Changing a helical minibinder against a phage antirepressor domain

A phenylalanine at the end of a strand marked the binding site on the target, a phage antirepressor N-terminal domain-containing protein from Bacillaceae. Beside it lay a largely nonpolar surface formed by strands, helices and loops, with polar residues along its edge. The binder was a helical miniprotein of 77 residues. All structures and outcomes described here were computed from models of the interface, and none was measured.

Target sequence: MTKQTIVDVPEQKVVAVEKQLVNFNGAEIMAVKANDEKIYVGVKWVCKGIGLSADQMRNERRKIQSDLVLNKGGSNLTLPTNSGIQEVLCIELNYLPLWLAKISITPNMRSNQ

Starting binder sequence: MSKKKLTKKEKRRALLRIYAFFLSEMLEVVPKYLKGDFTKAEFEKEIKKIQKRMEKKLDEFEKFVDELEEEDEDEDD

A model of the two together, with the target as the first chain:
């Protein structure tokens, strides 16, 4: 049985220190300034604002967490929400344009289907 | 045959590109406010200006789509 007296200090956890809501297309999108001085944006609210379905939202969350480039800007932050304090997948603002450009709306278009 | 009308998916993709552009512009104002470069009033003013530009772009897109549908119906009369 291994003991847990590990003394290495992990990297500082990214936590939100200040927030601002932006209303976009009827969705209240939460942006936060984190302790690393970067701006993060809640992924689920962006998805709502641009009109993604629940299945599309799930797919985009998975993409942010697994894509070799996008995952560098993804982080789970503990944020106050209408349902209480929750962990929310966020994306760093500098990665937002890349993620939006990669959102999957490109179905197979063979002969118009 | 003339230009084909946009499919639902093509319209959705075009709208997504418009949304992505303006959402990015709006969210770039957030750091200016949260880092103290803007007052709340300046932040709100910038957001409203971007919103108006987006509304204009969306209106232009709607007219473009309508023109494609009219050309498709009226060609060769």

The binder's first helix initially ran from the target's I105, T106 and P107 loop, past that phenylalanine, F24, to the strand bearing E18 and Q20. Its second helix also reached Q20 and F24. Each step changed the parent, meaning the best design so far, and was compared with it.

Step 1 combined Y19F and L27F, and predicted affinity fell sharply. Binder Y19 had rested against target F24, N25 and I50, with a hydrogen bond to N25, while L27 had met V22, V41 and L96. The changes removed a hydroxyl and put a rigid ring among aliphatic side chains. Either could have been responsible, and the variant could not be placed reliably on the target.

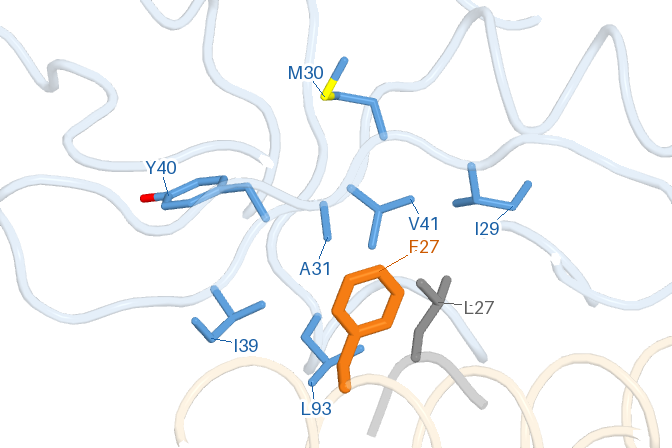
L27F near target I29, A31, I39, V41 and L93, with the old side chain in gray, the new one in orange and target residues in blue. Each close-up shows one of several predicted models, with close polar atoms joined by dashes; the text counts only contacts that most of the models share.

Step 2 made K35D, which ranked better. The lysine, on the first helix, had only grazed target E37, whereas the aspartate formed a salt bridge with target K33. Pairing opposite charges probably explained the gain, which came even though binder L34 lost its contact with Q20. This design became the parent.

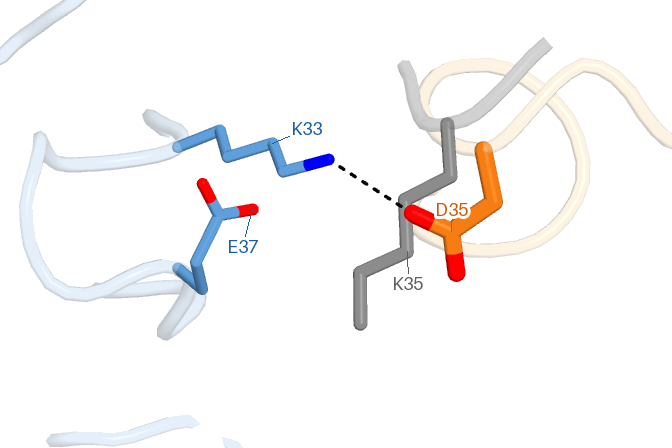
K35D with target K33 and E37.

In step 3, L23K with D35G was predicted to weaken binding greatly. Binder L23 had sat against target F24 and V46, a nonpolar setting where a lysine would have little to offset its charge. Glycine removed the side chain that paired with K33, and also tends to loosen a helix. No dependable arrangement of the complex emerged to help separate these costs.

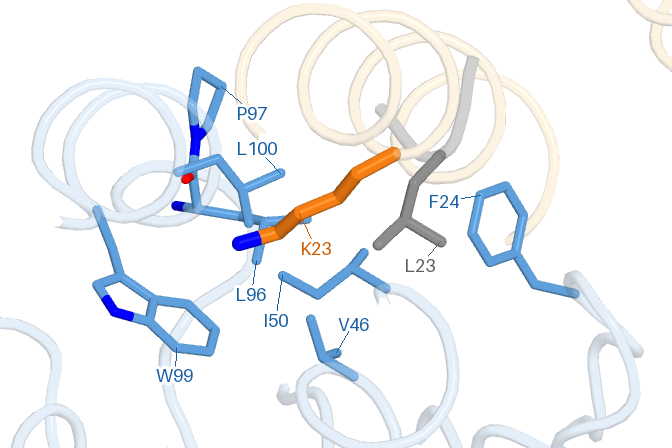
L23K laid onto the earlier design's pose, near target F24, V46, I50 and L100.

Step 4 paired L16K with L23K and ranked far worse. Binder L16 had contacted target I50 and I105, and L23 had contacted F24 and V46. Placing positive charges along this greasy face of the helix plausibly disrupted the interface, and the binder's position became uncertain.

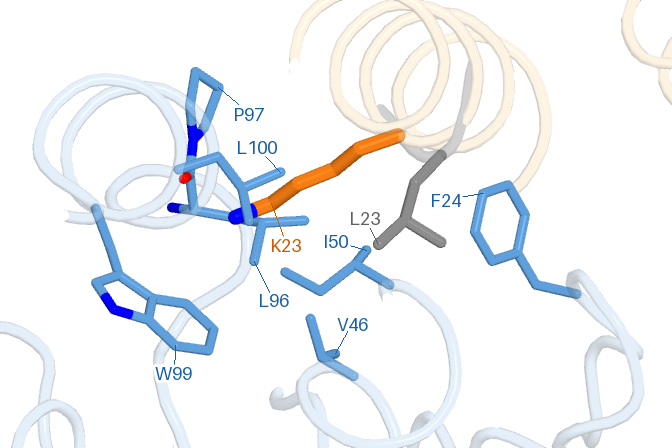
L23K superimposed on the earlier design's pose, among target F24, V46, L96 and W99.

For R12L and L27Y in step 5, the predicted effect was strongly negative. Binder R12 had only brushed target Q56 and I105 in this parent, while L27 was seated against V22, V41 and L96. A bulky ring with a polar tip seemed a poor match for that surface, but without a trustworthy model of the complex, the loss of arginine could not be cleared of a role.

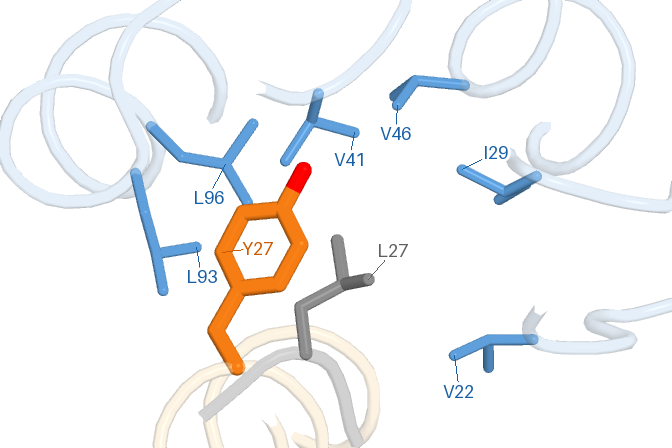
L27Y laid onto the earlier design's pose, near target V22, V41, L93 and L96.

Step 6 introduced L16H alone, and it was expected to reduce affinity. Leucine had touched both I50 and I105 on the target. Histidine kept I105 but lost I50, apparently giving up nonpolar contact without finding a hydrogen bond in return.

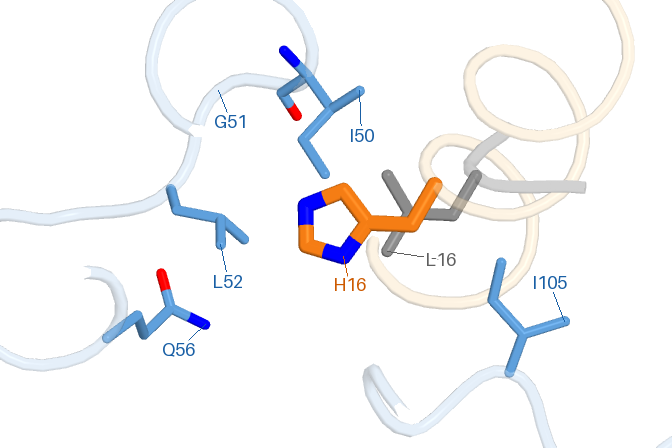
L16H with target I50, G51, L52, Q56 and I105.

Step 7 combined L16H with P31A, and predicted affinity rose. Where leucine had met target I50 and I105, histidine now lay against I103 and I105 and hydrogen-bonded to the backbone of L100. At binder position 31, proline's contact with target L93 gave way to alanine's with I39. Nearby, binder L27 traded V22 and L96 for L93, and V30 moved from target A31 to Q20 and V22.

Comparison with step 6 pointed to P31A as the difference, at least with histidine present. Proline distorts helices, so replacing it may have let this one settle into a position that suited H16. Both changes were carried forward.

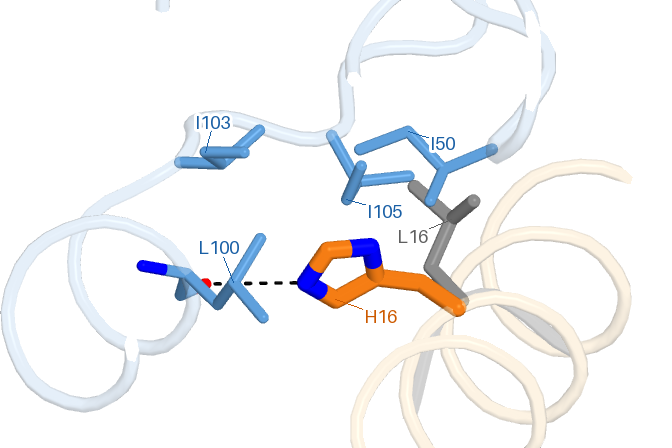
L16H with target I50, L100, I103 and I105.

Step 8, with L27N and Q51N, ranked much worse than the new parent. Binder L27 had leaned on target V41 and L93, and Q51, on the second helix, had hydrogen-bonded to the backbone of N23. Asparagine would be too polar for the first setting and perhaps too short for the second. The complex was too uncertain to show which mattered more.

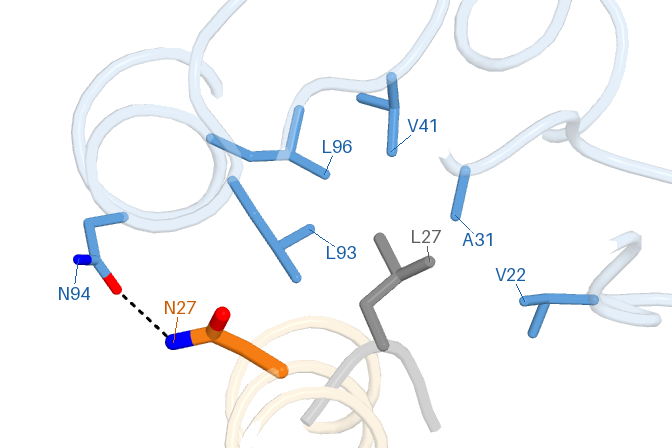
L27N near target V22, V41, L93 and L96.

K8D and L34Q, in step 9, were expected to reduce affinity substantially. Binder K8 had made only glancing contact with target P107. L34, in contrast, had nestled against the strands at E18, K19, Q20, A31, V32 and I39. Glutamine at this enclosed position seemed the likelier problem, though the prediction offered no reliable binding geometry.

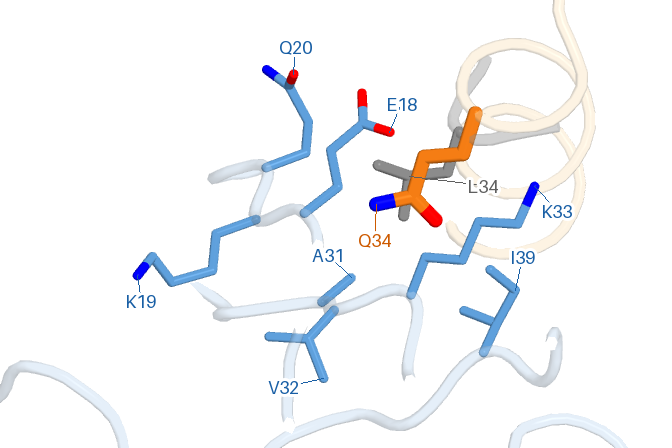
L34Q with target E18, K19, Q20, A31, V32, K33 and I39.

Step 10 made L34Q by itself, and the predicted effect was again strongly negative. The binder could not be confidently positioned, so this change was sufficient for a large loss without K8D. Although some of the target residues around L34 were polar, their carbon portions and backbone, together with A31, V32 and I39, apparently suited leucine better than an amide.

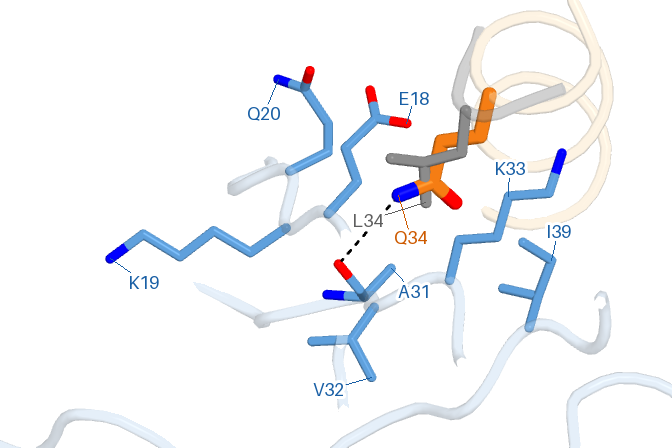
L34Q beside target Q20, A31, V32 and I39.

With A20E and L23Q in step 11, predicted affinity fell steeply. Binder A20 had faced target L100, where glutamate would add both bulk and charge. Glutamine replaced the leucine against F24 and V46, which it would probably cover less well despite being neutral. No convincing complex was found, and neither change was isolated.

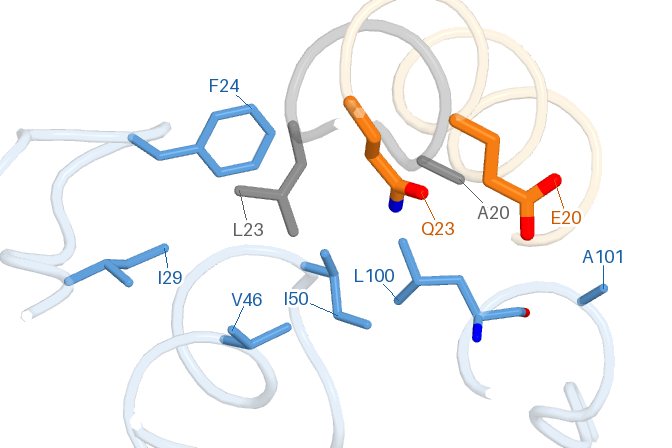
L23Q and A20E laid onto the earlier design's pose, near target F24, I29, V46 and L100.

Step 12 joined R12L with V30L and ranked worse. In this parent, binder R12 hydrogen-bonded to the backbone of target T106, whereas leucine merely skimmed I105, T106, P107 and M109. At position 30, leucine retained valine's contacts with Q20 and V22 and added target A31. The lost hydrogen bond may have outweighed that addition, or the larger side chain may have been a strain itself.

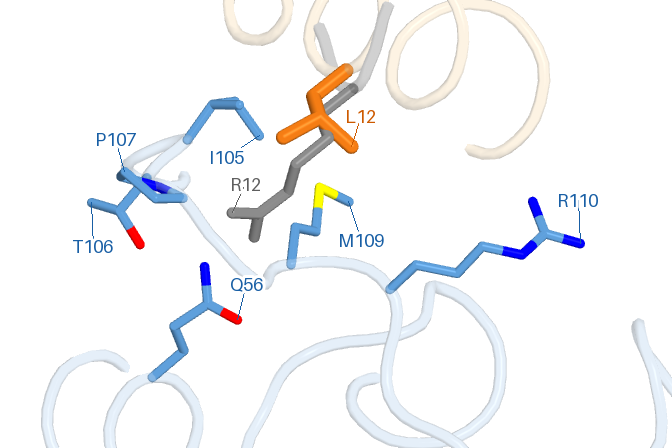
R12L with target I105, T106, P107 and M109.

Step 13 brought A20S and F43L, which were predicted to strengthen binding. Serine stayed against target L100, as alanine had, and leucine on the second helix kept phenylalanine's contact with Q20. Binder M26 lost its contact with V22. These contacts did not explain the improvement, and neither change could be credited alone. Both entered the parent.

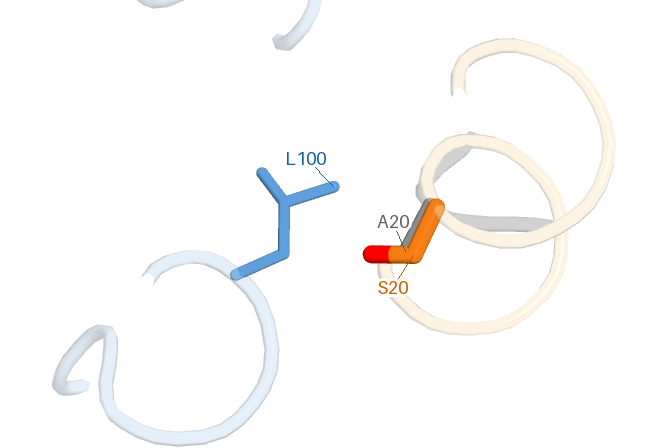
A20S beside target L100.

In step 14, R12Y and L27V ranked far worse. Binder R12 had by now formed its hydrogen bond with the backbone of target I50 and also lay against I105. Tyrosine lost the bond and scarcely reached I105. Valine kept leucine's contacts with V41 and L93 and added L96, so the visible loss was at position 12. However, valine is shorter and less comfortable in a helix, and could also have contributed.

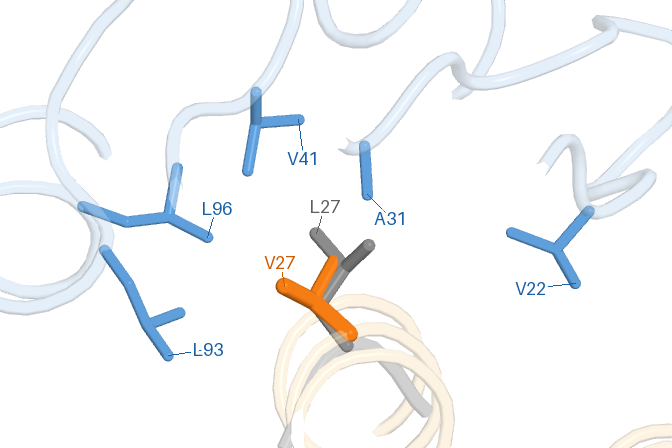
L27V with target V22, A31, V41, L93 and L96.

Step 15 combined Y19F with I47Y, and the pair was predicted to weaken binding severely. Phenylalanine could not reproduce the side-chain hydrogen bonding available to binder Y19, which had bonded to target N25 beside F24 and I50. On the second helix, tyrosine may have crowded the space where I47 met V22. The binding mode was unresolved, and as in step 1, the hydroxyl's own contribution remained unknown.

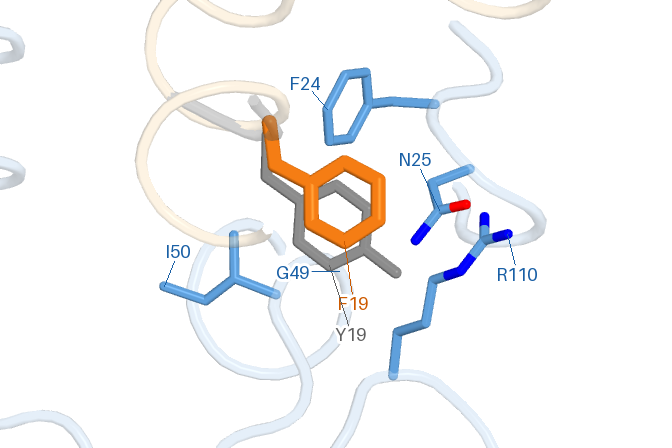
Y19F near target F24, N25, G49 and I50.

For L34Y in step 16, predicted affinity dropped a long way. Tyrosine kept leucine's contacts with target E18, V32 and I39 and reached K33. It no longer packed against K19, Q20 or A31, but hydrogen-bonded to the backbone of Q20 and A31. Binder M26 regained V22, while V30 lost V22, Y33 lost Q20, and D35 lost its salt bridge with target K33. The larger ring probably displaced its neighbours, at a cost the new hydrogen bonds did not repay.

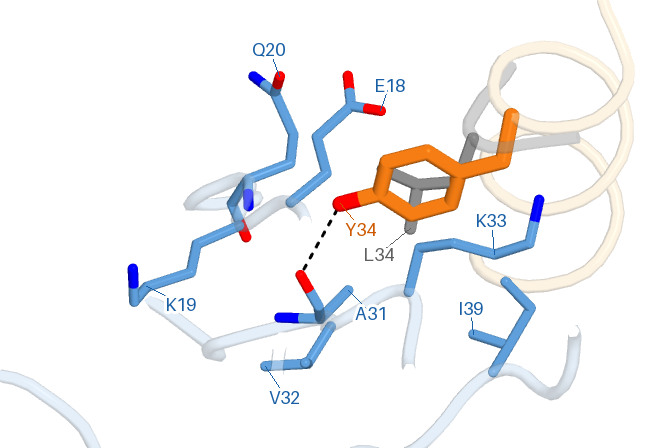
L34Y with target E18, Q20, A31, V32, K33 and I39.

Step 17 made S20A and L34Q, and it ranked far worse. The binder shifted on the target. Glutamine left leucine's seat on the strands and just brushed K33, while alanine had only slight contact with L100, which serine had rested on. Farther along, binder R12 and H16 lost their backbone hydrogen bonds, and H16 lost I105. Since L34Q alone had produced a large predicted loss, this step said little about serine's value.

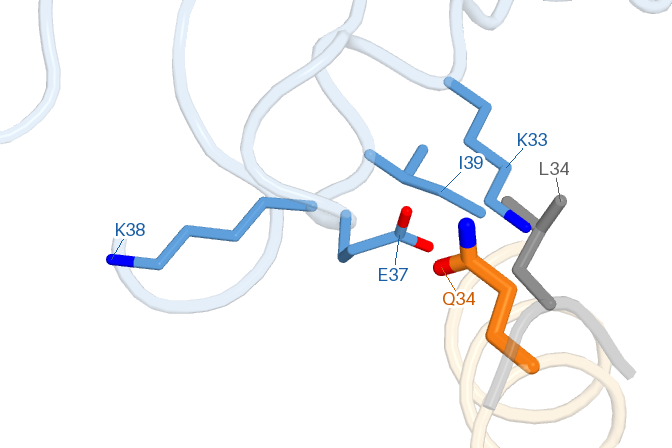
L34Q with the old binder laid onto the new pose, near target K33, E37, K38 and I39.

Step 18 introduced E28K, and predicted affinity was essentially unchanged. Binder E28 had lightly touched target L93, and lysine made no lasting contact. The position probably faced mostly solvent, where reversing a charge mattered little. The parent was retained.

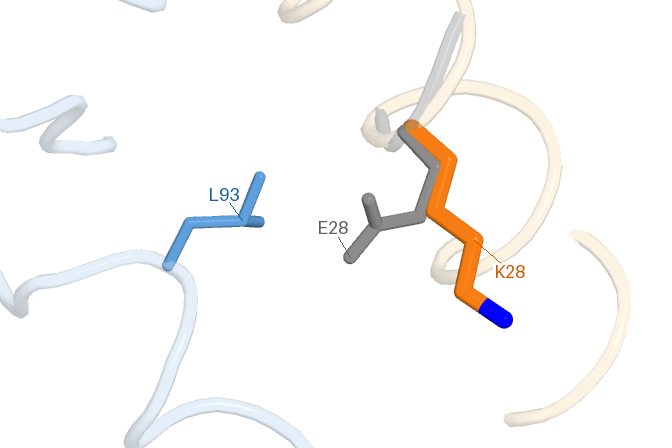
E28K near target L93.

The best design was therefore the one from step 13, carrying L16H, A20S, P31A, K35D and F43L. It ranked far better than the starting binder, and its interface was predicted with confidence.

Final binder sequence: MSKKKLTKKEKRRALHRIYSFFLSEMLEVVAKYLDGDFTKAELEKEIKKIQKRMEKKLDEFEKFVDELEEEDEDEDD

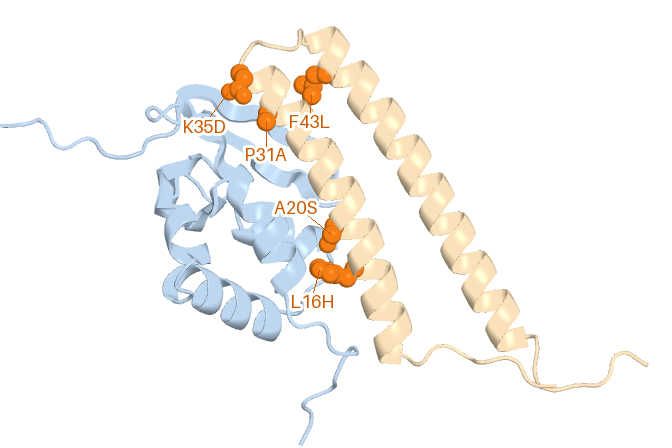
The whole final complex, with the target in pale blue, the binder in pale orange and side chains that differ from the start as orange spheres.

Overall, the predictions favored a first helix with medium-sized nonpolar side chains along the target's greasy surface. Binder L34, against the strands around Q20, A31, V32 and I39, was the clearest case, since glutamine and tyrosine each caused a large predicted loss on their own. Leucine also appeared preferable at position 23, against target F24 and V46, and at 27, against V41 and L93, although their replacements always came with other changes. Small side chains suited position 20, facing L100, and position 31, facing I39.

Polar groups were favored where they had a partner. Aspartate at binder position 35 paired with target K33, and histidine at 16 reached the L100 backbone when accompanied by alanine in place of proline at 31. With less direct evidence, the predictions supported keeping R12 for nearby target backbone and Y19 for N25. The second helix added L43, I47 and M54 against target Q20, V22 and F24, with Q51 bonding to the N23 backbone. Position 28 tolerated either charge. The predictions argued against charged or amide side chains on the nonpolar face, bulky rings at 27 or 34, and new hydrogen bonds gained at the expense of the surrounding fit.